# Fitting an antibody Fv to a Rieske domain-containing protein

An exposed β-strand poses a mixed chemical problem: its backbone offers hydrogen bonds, while the surrounding side chains call for nonpolar cover in some places and polar partners in others. This site, on a Rieske domain-containing protein from Ktedonobacterales, combined strands and nearby aromatic, aliphatic and charged residues. All structures and outcomes here were computed, and none came from an assay.

Target sequence: MQYHVCHESDIPRGERRSYTVKNIPITLIHSEHGEFYAIYSICPHQRGPLGEGTLTGLTEANQPGDEFGYSRAGEIIRCPWHSFAFDVTTGSCLTAPDKYRVRTYQVKVDKQEVFLEI

Starting antibody Fv: VH: QVQLVQSGAEVKKPGSSVKVSCKASGYTYDGDLSHWVRQAPGQGLEWMGVIIPSNGKTDYNQRFKGRVTITADESTSTAYMELSSLRSEDTAVYYCARSHQYTGMMLYWGQGTLVTVSS VL: DIVMTQTPLSLSVTPGQPASISCRSSRSLVDSEGDILLHWYLQKPGQSPQLLIYKAKILIIGVPDRFSGSGSGTDFTLKISRVEAEDVGVYYCSQSLEKPLTFGQGTKLEIK

Predicted structure:
């Protein structure tokens, strides 16, 4: 079932907003590159408020001694309780991928309006 | 969220004019449409017209034969609907409503303004 | 002008029972992009209209999922799977394909 949630300008790039949709707490994230993602708002670790977490990018080095790269700004959310980091595009926990995953939801943008598939 | 607050109820004599205001507060977008819809007592909804507040462009339901003028004051975030040559049949609740550009959905509505035309 | 015809114009429902409202348009409401420009509003007693369903099938956030919309072309249906007391009011279909925007006559939903 599809829901109209908001206008895309309601959530500036790099920001998030929390909604309750069909009694499910969902956080809608507008990434720095202009894409929208939606995740379940509650951290799977100990039910921390993942939706209130810090939005960041990803710092990477390919080999020891390489310069660090920074990418994917606004696509990583870190739970404020224990700093578990989740990829908002896949729901995977970067720091414990075999233990934790957060549910993601499909987001569609049409003519600047944001829709959510549940 | 946008909130729309309209001016208060009015009692008018036939042949006069009424001007209803609709102030928008909260976040609005360039190209939003401001609509006016009326509802006679016990009757359905009737679209009167629309304005784009950012550029002043209007479109009207021809049923009103040019008696309706819709304007906007961007500095106060207020739209106005003026209905002239009032008749008893114009007794109704007048609503303002707002849609986003390109969607046609009236997502936000004012509280309504009762206009009574009686002799 | 596009004429919107609703049936029934009035309906009384026992709480917990389903309800169904039909809307018929005088022309197809499908635009050149394939979008269905039919919308449903509810006006609760003493309140302004509120948008429930956008483009025939899309719920507005905050609308309970016991509401659903279906149809295409000229025939559309709003369904409530289990009517609750808060659902009372007048339901209107509306088209936004052509100006002037037009509404159905309304369907008054009451609780028995």
């Amino acid at each position: 079932m599809q829901y109209h949630v908001c206008h895309e300008s309601d959530i500036p790039r790099g920001e998030r907003r929390s909604y309750t949709v069909k009694n499910i707490p969902i956080t809608l994230i507008h990434s720095e590159h202009g894409e929208f993602y939606a995740i379940y708002s509650i951290c799977p670790h100990q039910r921390g408020p993942l939706g209130e977490g810090t939005l960041t990018g990803l710092t990477e080095a390919n080999q020891p001694g390489d310069e660090f790269g920074y990418s994917r700004a606004g696509e990583i959310i870190r739970c404020p309780w224990h700093s578990f980091a989740f990829d908002v595009t896949t729901g995977s926990c970067l720091t414990a991928p075999d233990k934790y995953r957060v549910r993601t939801y499909q987001v569609k943008v049409d003519k600047q309006e944001v829709f959510l598939e549940i | 969220q946008v909130q729309l607050v309209q001016s208060g109820a009015e009692v008018k004599k036939p042949g006069s004019s009424v001007k209803v205001s609709c102030k928008a507060s909260g976040y609005t977008y360039d190209g939003d449409l401001s609509h006016w819809v009326r509802q006679a007592p016990g009757q359905g909804l009737e679209w009167m017209g629309v304005i784009i507040p950012s550029n002043g462009k209007t479109d009207y339901n021809q049923r009103f034969k040019g008696r309706v003028t819709i304007t906007a004051d961007e500095s106060t975030s207020t739209a106005y609907m003026e209905l002239s040559s009032l008749r008893s049949e114009d007794t109704a609740v007048y609503y303002c409503a707002r849609s986003h550009q390109y969607t046609g959905m009236m997502l936000y509505w004012g509280q309504g303004t009762l206009v009574t035309v009686s002799s | 002008d596009i004429v919107m015809t609703q049936t029934p114009l009035s309906l009384s429902v026992t709480p917990g029972q389903p309800a169904s409202i039909s809307c018929r348009s005088s022309r197809s409401l499908v635009d050149s992009e394939g979008d269905i420009l039919l919308h449903w509003y509810l006006q609760k007693p003493g309140q302004s209209p509120q948008l429930l369903i956008y483009k025939a099938k899309i719920l507005i956030i905050g609308v309970p999922d016991r509401f659903s919309g279906s149809g295409s072309g000229t025939d559309f249906t709003l369904k409530i799977s289990r009517v609750e007391a808060e659902d009372v009011g007048v339901y209107y279909c509306s088209q936004s394909l052509e100006k002037p925007l037009t509404f159905g006559q309304g369907t008054k939903l009451e609780i028995k």

Numbering runs sequentially along each chain rather than by an antibody scheme. Binder residues are marked heavy or light, and the parent sequence means the best design at the time of each trial.

At the start, light Leu59 and Ile61 in CDR-L2 paired with the target's backbone. Heavy CDR-H1 met target His7, Ser9 and Asp10, and CDR-H3 reached target Glu113. Charged light-chain residues formed salt bridges with target Lys22, Asp110 and Lys111.

## CDR-L2 and the heavy-chain rim

The first trial put leucine in place of light Ala56, a CDR-L2 residue with no lasting target contact. The result was a gain in predicted affinity, and the variant became the parent sequence. The leucine did not engage the target either, and light Ile61 stopped leaning on target His4, so the contacts did not explain the gain.

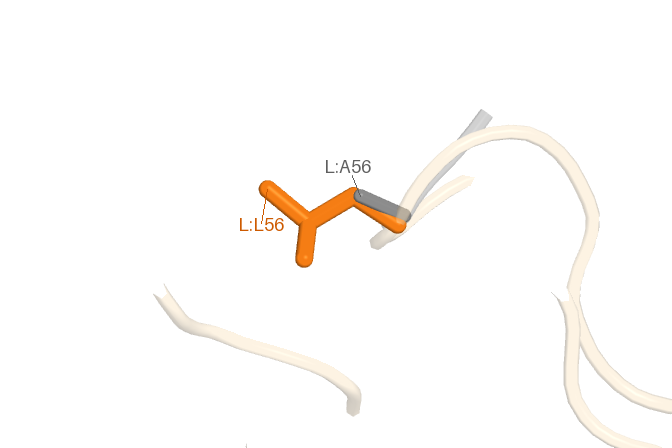
Leucine in place of light Ala56, old side chain gray and new orange, with no target residue (blue in close-ups) near enough to draw. Dashes in these pictures mark polar contacts in a single prediction; some don't hold up in repeat predictions, and the text doesn't count them.

The second trial put leucine in place of heavy Tyr27, which by then only grazed target Ser9 and Asp10, and glycine in place of heavy Tyr102, which grazed target Lys111. This variant was predicted to gain affinity, and both replacements were kept. Heavy Leu27 made no lasting contact, heavy Thr28 took over from Tyr29 in hydrogen bonding to target Asp10, and heavy Thr103 met target Glu113. The glycine, still just brushing target Lys111, may have let CDR-H3 settle differently.

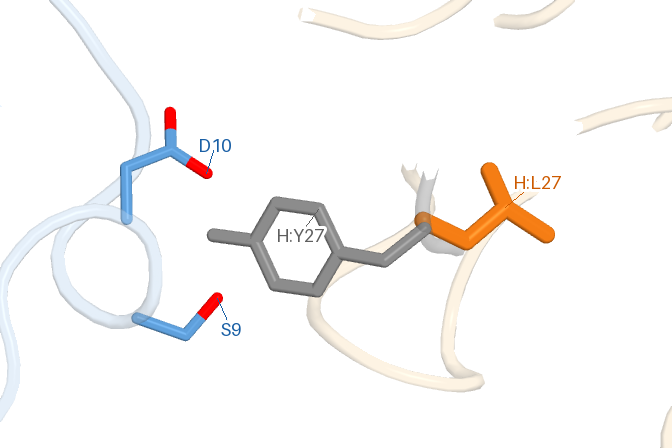
Leucine in place of heavy Tyr27, beside target Ser9 and Asp10.

The third trial put tyrosine back in place of heavy Leu27, which lay clear of the target. Modelled binding was essentially preserved, and the parent sequence stayed. The tyrosine skimmed target Ser9 and Asp10, and the hydrogen bond to the latter returned to heavy Tyr29. Since this reversal mattered little, heavy Gly102 probably accounted for the preceding gain.

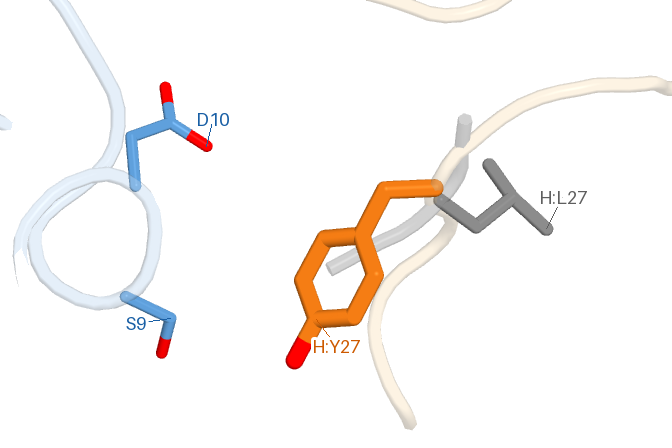
Tyrosine in place of heavy Leu27, beside target Ser9 and Asp10.

## Along the target's first strand

The fourth trial put histidine in place of heavy Tyr29, which rested against target His7 and Ser9, and proline in place of light Glu33, salt-bridged to target Lys111. It also put tryptophan in place of light Tyr54, a framework residue against target Phe115, and valine in place of light Ile58, which covered target Gln2, Tyr3, His4 and Phe115. A large loss of predicted affinity followed, and nothing was kept. The tryptophan and valine retained their partners and the histidine hydrogen-bonded to target Ser9, but the salt bridge vanished, as did heavy Thr28's bond to target Asp10. Lost polar pairing and valine's smaller bulk may both have contributed.

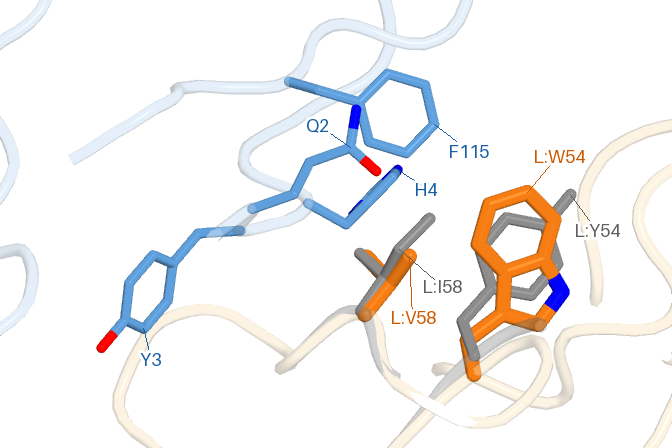
Valine in place of light Ile58 and tryptophan in place of light Tyr54, with target Gln2, Tyr3, His4 and Phe115.

The fifth trial put phenylalanine in place of light Leu59, which lay against target Met1 and Tyr3 and shared backbone hydrogen bonds with target Gln2 and His4. The variant kept about the same computed affinity and was not adopted. All those contacts persisted, suggesting that either nonpolar side chain could accompany the backbone pairing.

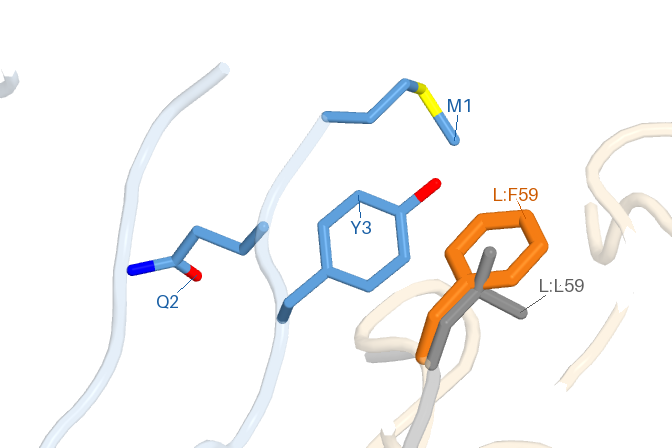
Phenylalanine in place of light Leu59, with target Met1, Gln2 and Tyr3.

## CDR-H3 and target Glu113

The sixth trial combined tyrosine in place of the noncontacting heavy Leu27 with threonine in place of heavy His100, which touched target His7 and Glu113 and hydrogen-bonded to the latter. Predicted binding improved, and both replacements entered the parent sequence. The threonine kept that bond but left target His7, heavy Tyr27 met target Ser9, and heavy Thr103 shifted to target Lys111. Heavy Tyr29 again bonded to target Asp10. Because the tyrosine alone had been neutral, threonine was the likely cause, perhaps by offering the carboxylate a more compact hydrogen-bond donor.

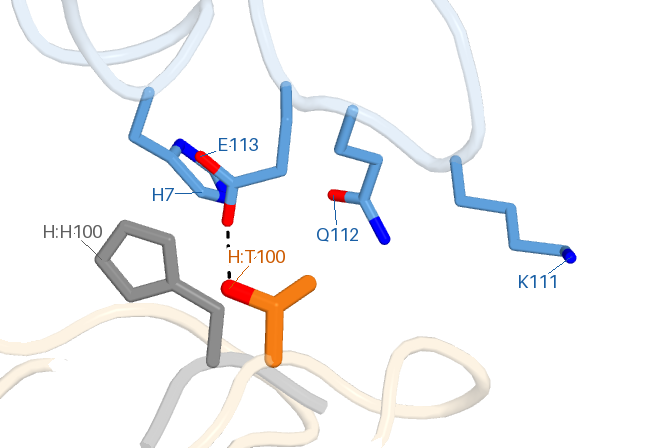
Threonine in place of heavy His100, with target His7, Lys111, Gln112 and Glu113.

The seventh trial put prolines in place of heavy Thr100, bonded to target Glu113, and heavy Met105, which lay across target His4 and Glu113. Predicted affinity fell sharply, and the variant was dropped. It could not be placed reliably on the target, so its contacts were unknown. Proline lacks a hydrogen-bond donor and restricts the backbone, and two of them may have distorted CDR-H3.

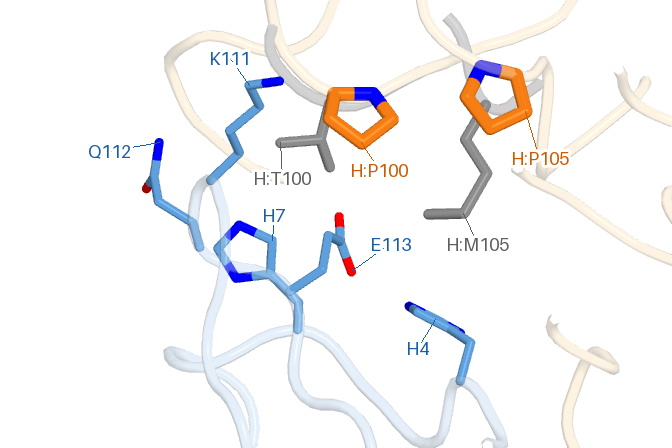
Prolines in place of heavy Thr100 and Met105, laid onto the earlier design's pose near target His4, His7 and Glu113.

## The nonpolar patch around target Tyr19

The eighth trial put serine in place of heavy Tyr29, which touched target His7 and hydrogen-bonded to target Asp10, and valine in place of light Ile61, seated on target Val5, Tyr19 and Val21. This variant was predicted to lose affinity and was set aside. The serine only brushed target His7 and Gln112. The valine kept the backbone bond to target His4 and touched target His4, Val5 and Val21, but no longer reached Tyr19. Either shortened side chain could have left useful surface uncovered.

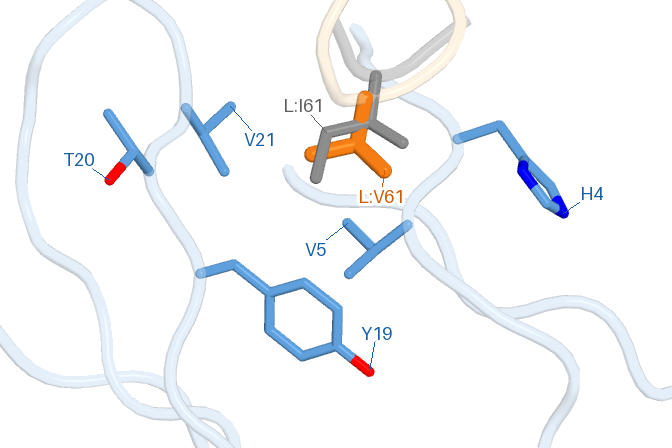
Valine in place of light Ile61, with target His4, Val5, Tyr19 and Val21.

The ninth trial put phenylalanine in place of light Ile61, on that same patch, and asparagine in place of heavy Tyr27, which rested on target Ser9. Modelled binding was severely impaired, and the parent sequence stood. The asparagine made only glancing contacts. The phenylalanine retained isoleucine's partners, but light Leu59 left target Met1 and light Asp65 lost its salt bridge to target Lys22. The larger ring may have displaced its neighbours, though its effect was not isolated.

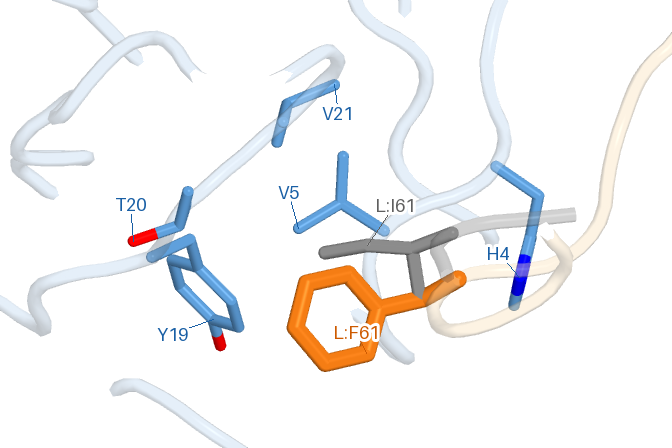
Phenylalanine in place of light Ile61, with target His4, Val5, Tyr19 and Val21.

## The heavy-chain loops and the edge of CDR-L2

The tenth trial put glutamate in place of heavy Ser99, which had no lasting target contact, and serine in place of light Lys57, which grazed target Gln2. The pair brought a large loss in predicted affinity and was discarded. Neither position changed partners, although heavy Met105 reached target Phe115 and the salt bridge from light Asp65 disappeared. These shifts did not readily explain so large a loss.

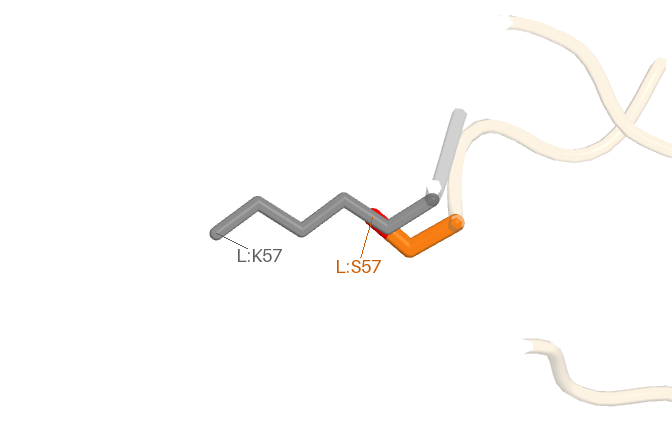
Serine in place of light Lys57, with no target residue near enough to draw.

The eleventh trial put aspartate in place of heavy Thr100, the partner of target Glu113, and leucine in place of heavy Thr103, which leaned on target Lys111. The variant was predicted to lose much affinity and was not kept. No dependable bound arrangement emerged. Aspartate would have set a negative charge beside the target's glutamate, a plausible penalty, but the leucine could also have contributed.

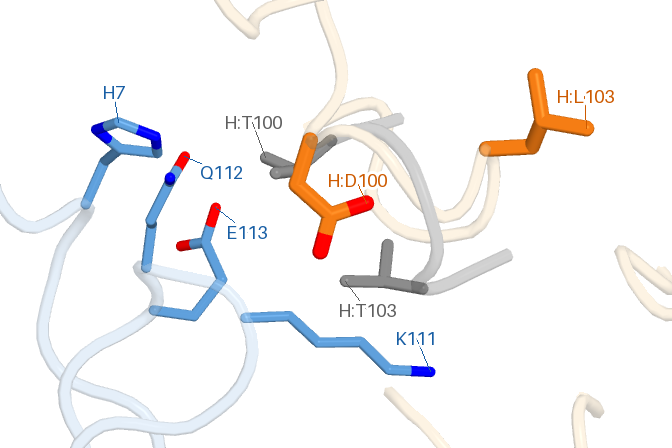
Aspartate in place of heavy Thr100 and leucine in place of heavy Thr103, with target His7, Lys111, Gln112 and Glu113.

The twelfth trial put aspartate in place of heavy Ile52 and isoleucine in place of heavy Pro53, both noncontacting CDR-H2 residues. It added lysine in place of heavy Gln101 and threonine in place of light Lys57, which skimmed target Lys111 and Gln2, respectively. Computed binding improved, and all four joined the parent sequence. Only the threonine touched the target, faintly, so the contacts left the gain unexplained. Light Asp65 again lost its salt bridge, which therefore seemed dispensable.

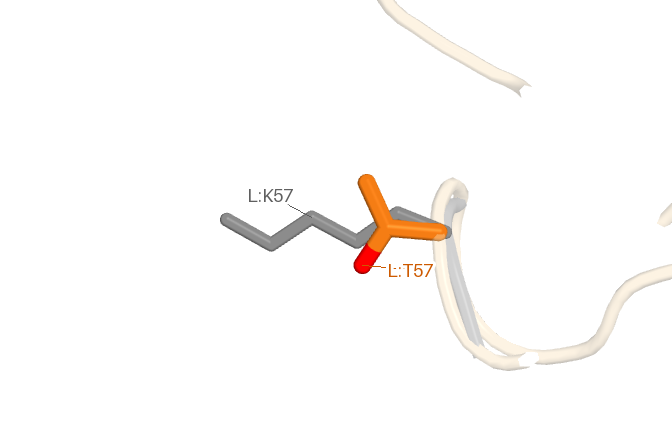
Threonine in place of light Lys57, with no target residue near enough to draw.

The thirteenth trial put tyrosine in place of heavy Lys101, which stood clear of the target, and methionine in place of heavy Thr103, against target Lys111. Predicted affinity dropped steeply, and neither was retained. The modelled complex was too uncertain to assign contacts. As in the eleventh trial, a larger nonpolar residue had replaced heavy Thr103, hinting at limited room there without proving it.

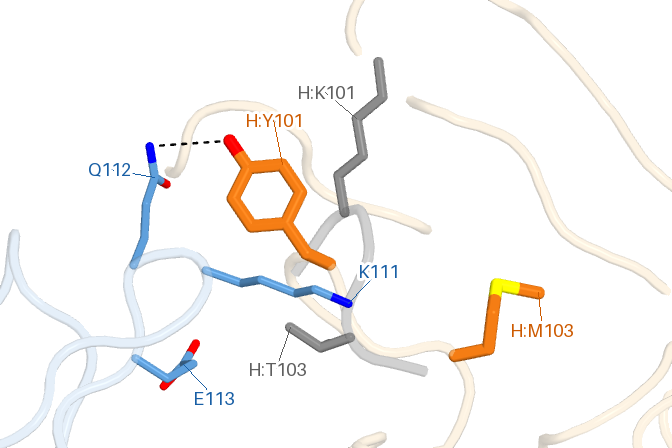
Tyrosine in place of heavy Lys101 and methionine in place of heavy Thr103, with target Lys111, Gln112 and Glu113.

## CDR-H1 and the middle of CDR-L2

The fourteenth trial put asparagine in place of heavy Asp30, which brushed target Gln112, and leucine in place of light Ile58, which covered target Gln2, Tyr3, His4 and Phe115. The variant lost a great deal of predicted affinity and was dropped. The asparagine made no lasting contact, heavy Tyr29 let go of target Asp10, and the leucine missed target Tyr3 and His4. Isoleucine branches closer to the backbone than leucine, which may have suited this surface.

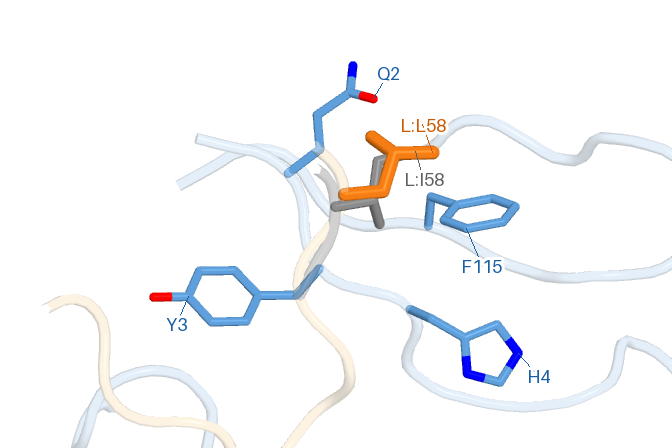
Leucine in place of light Ile58, with target Gln2, Tyr3, His4 and Phe115.

The fifteenth trial put lysine in place of heavy Asp30, at the fringe of target Gln112, alanines in place of the noncontacting heavy Ser34 and Ser54, and serine in place of light Thr57, which grazed target Gln2. Predicted binding was roughly preserved, and the parent sequence stayed. Only the new serine brushed the target, and heavy Tyr29 again released target Asp10. This tolerance suggested, without isolating them, that light Leu58 had driven the fourteenth trial's loss and heavy Glu99 the tenth's.

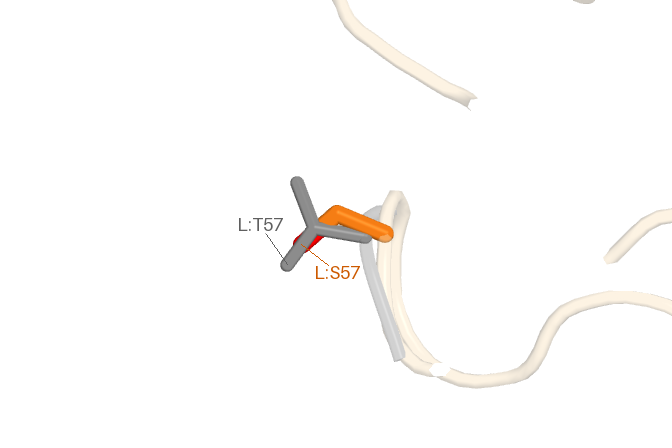
Serine in place of light Thr57, with no target residue near enough to draw.

## The whole interface

The best design came from the twelfth trial and was predicted to bind far better than the start. It carried heavy Asp52, Ile53, Thr100, Lys101 and Gly102 with light Leu56 and Thr57, and its interface was modelled with confidence.

Final sequence: VH: QVQLVQSGAEVKKPGSSVKVSCKASGYTYDGDLSHWVRQAPGQGLEWMGVIDISNGKTDYNQRFKGRVTITADESTSTAYMELSSLRSEDTAVYYCARSTKGTGMMLYWGQGTLVTVSS VL: DIVMTQTPLSLSVTPGQPASISCRSSRSLVDSEGDILLHWYLQKPGQSPQLLIYKLTILIIGVPDRFSGSGSGTDFTLKISRVEAEDVGVYYCSQSLEKPLTFGQGTKLEIK

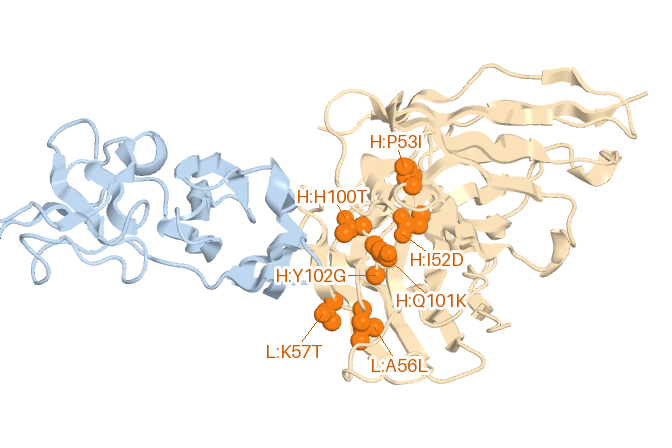
The final complex, with the target pale blue, the binder pale orange and side chains that differ from the start as orange spheres.

The predictions favored backbone pairing of light Leu59 and Ile61 with the target's first strand, supported by closely fitted nonpolar side chains. Isoleucine fared best at light 58 and 61, although its alternatives always came with other replacements, while light 59 accepted leucine or phenylalanine. Light Tyr54 and Ile60 covered target Phe115 and His4, and light Lys55 supplied a positive charge for target Asp110.

On the heavy chain, they favored a small, neutral hydrogen-bond donor at 100 facing target Glu113, and glycine at 102. Heavy Tyr29 provided a ring and a hydrogen bond near target His7 and Asp10, with heavy Thr103 and Met105 completing the contact. Changes to avoid, each judged only in combination, were prolines at heavy 100 and 105, acids at heavy 99 or 100, greater bulk at heavy 103, smaller residues at heavy 29, and reshaped side chains at light 58 or 61.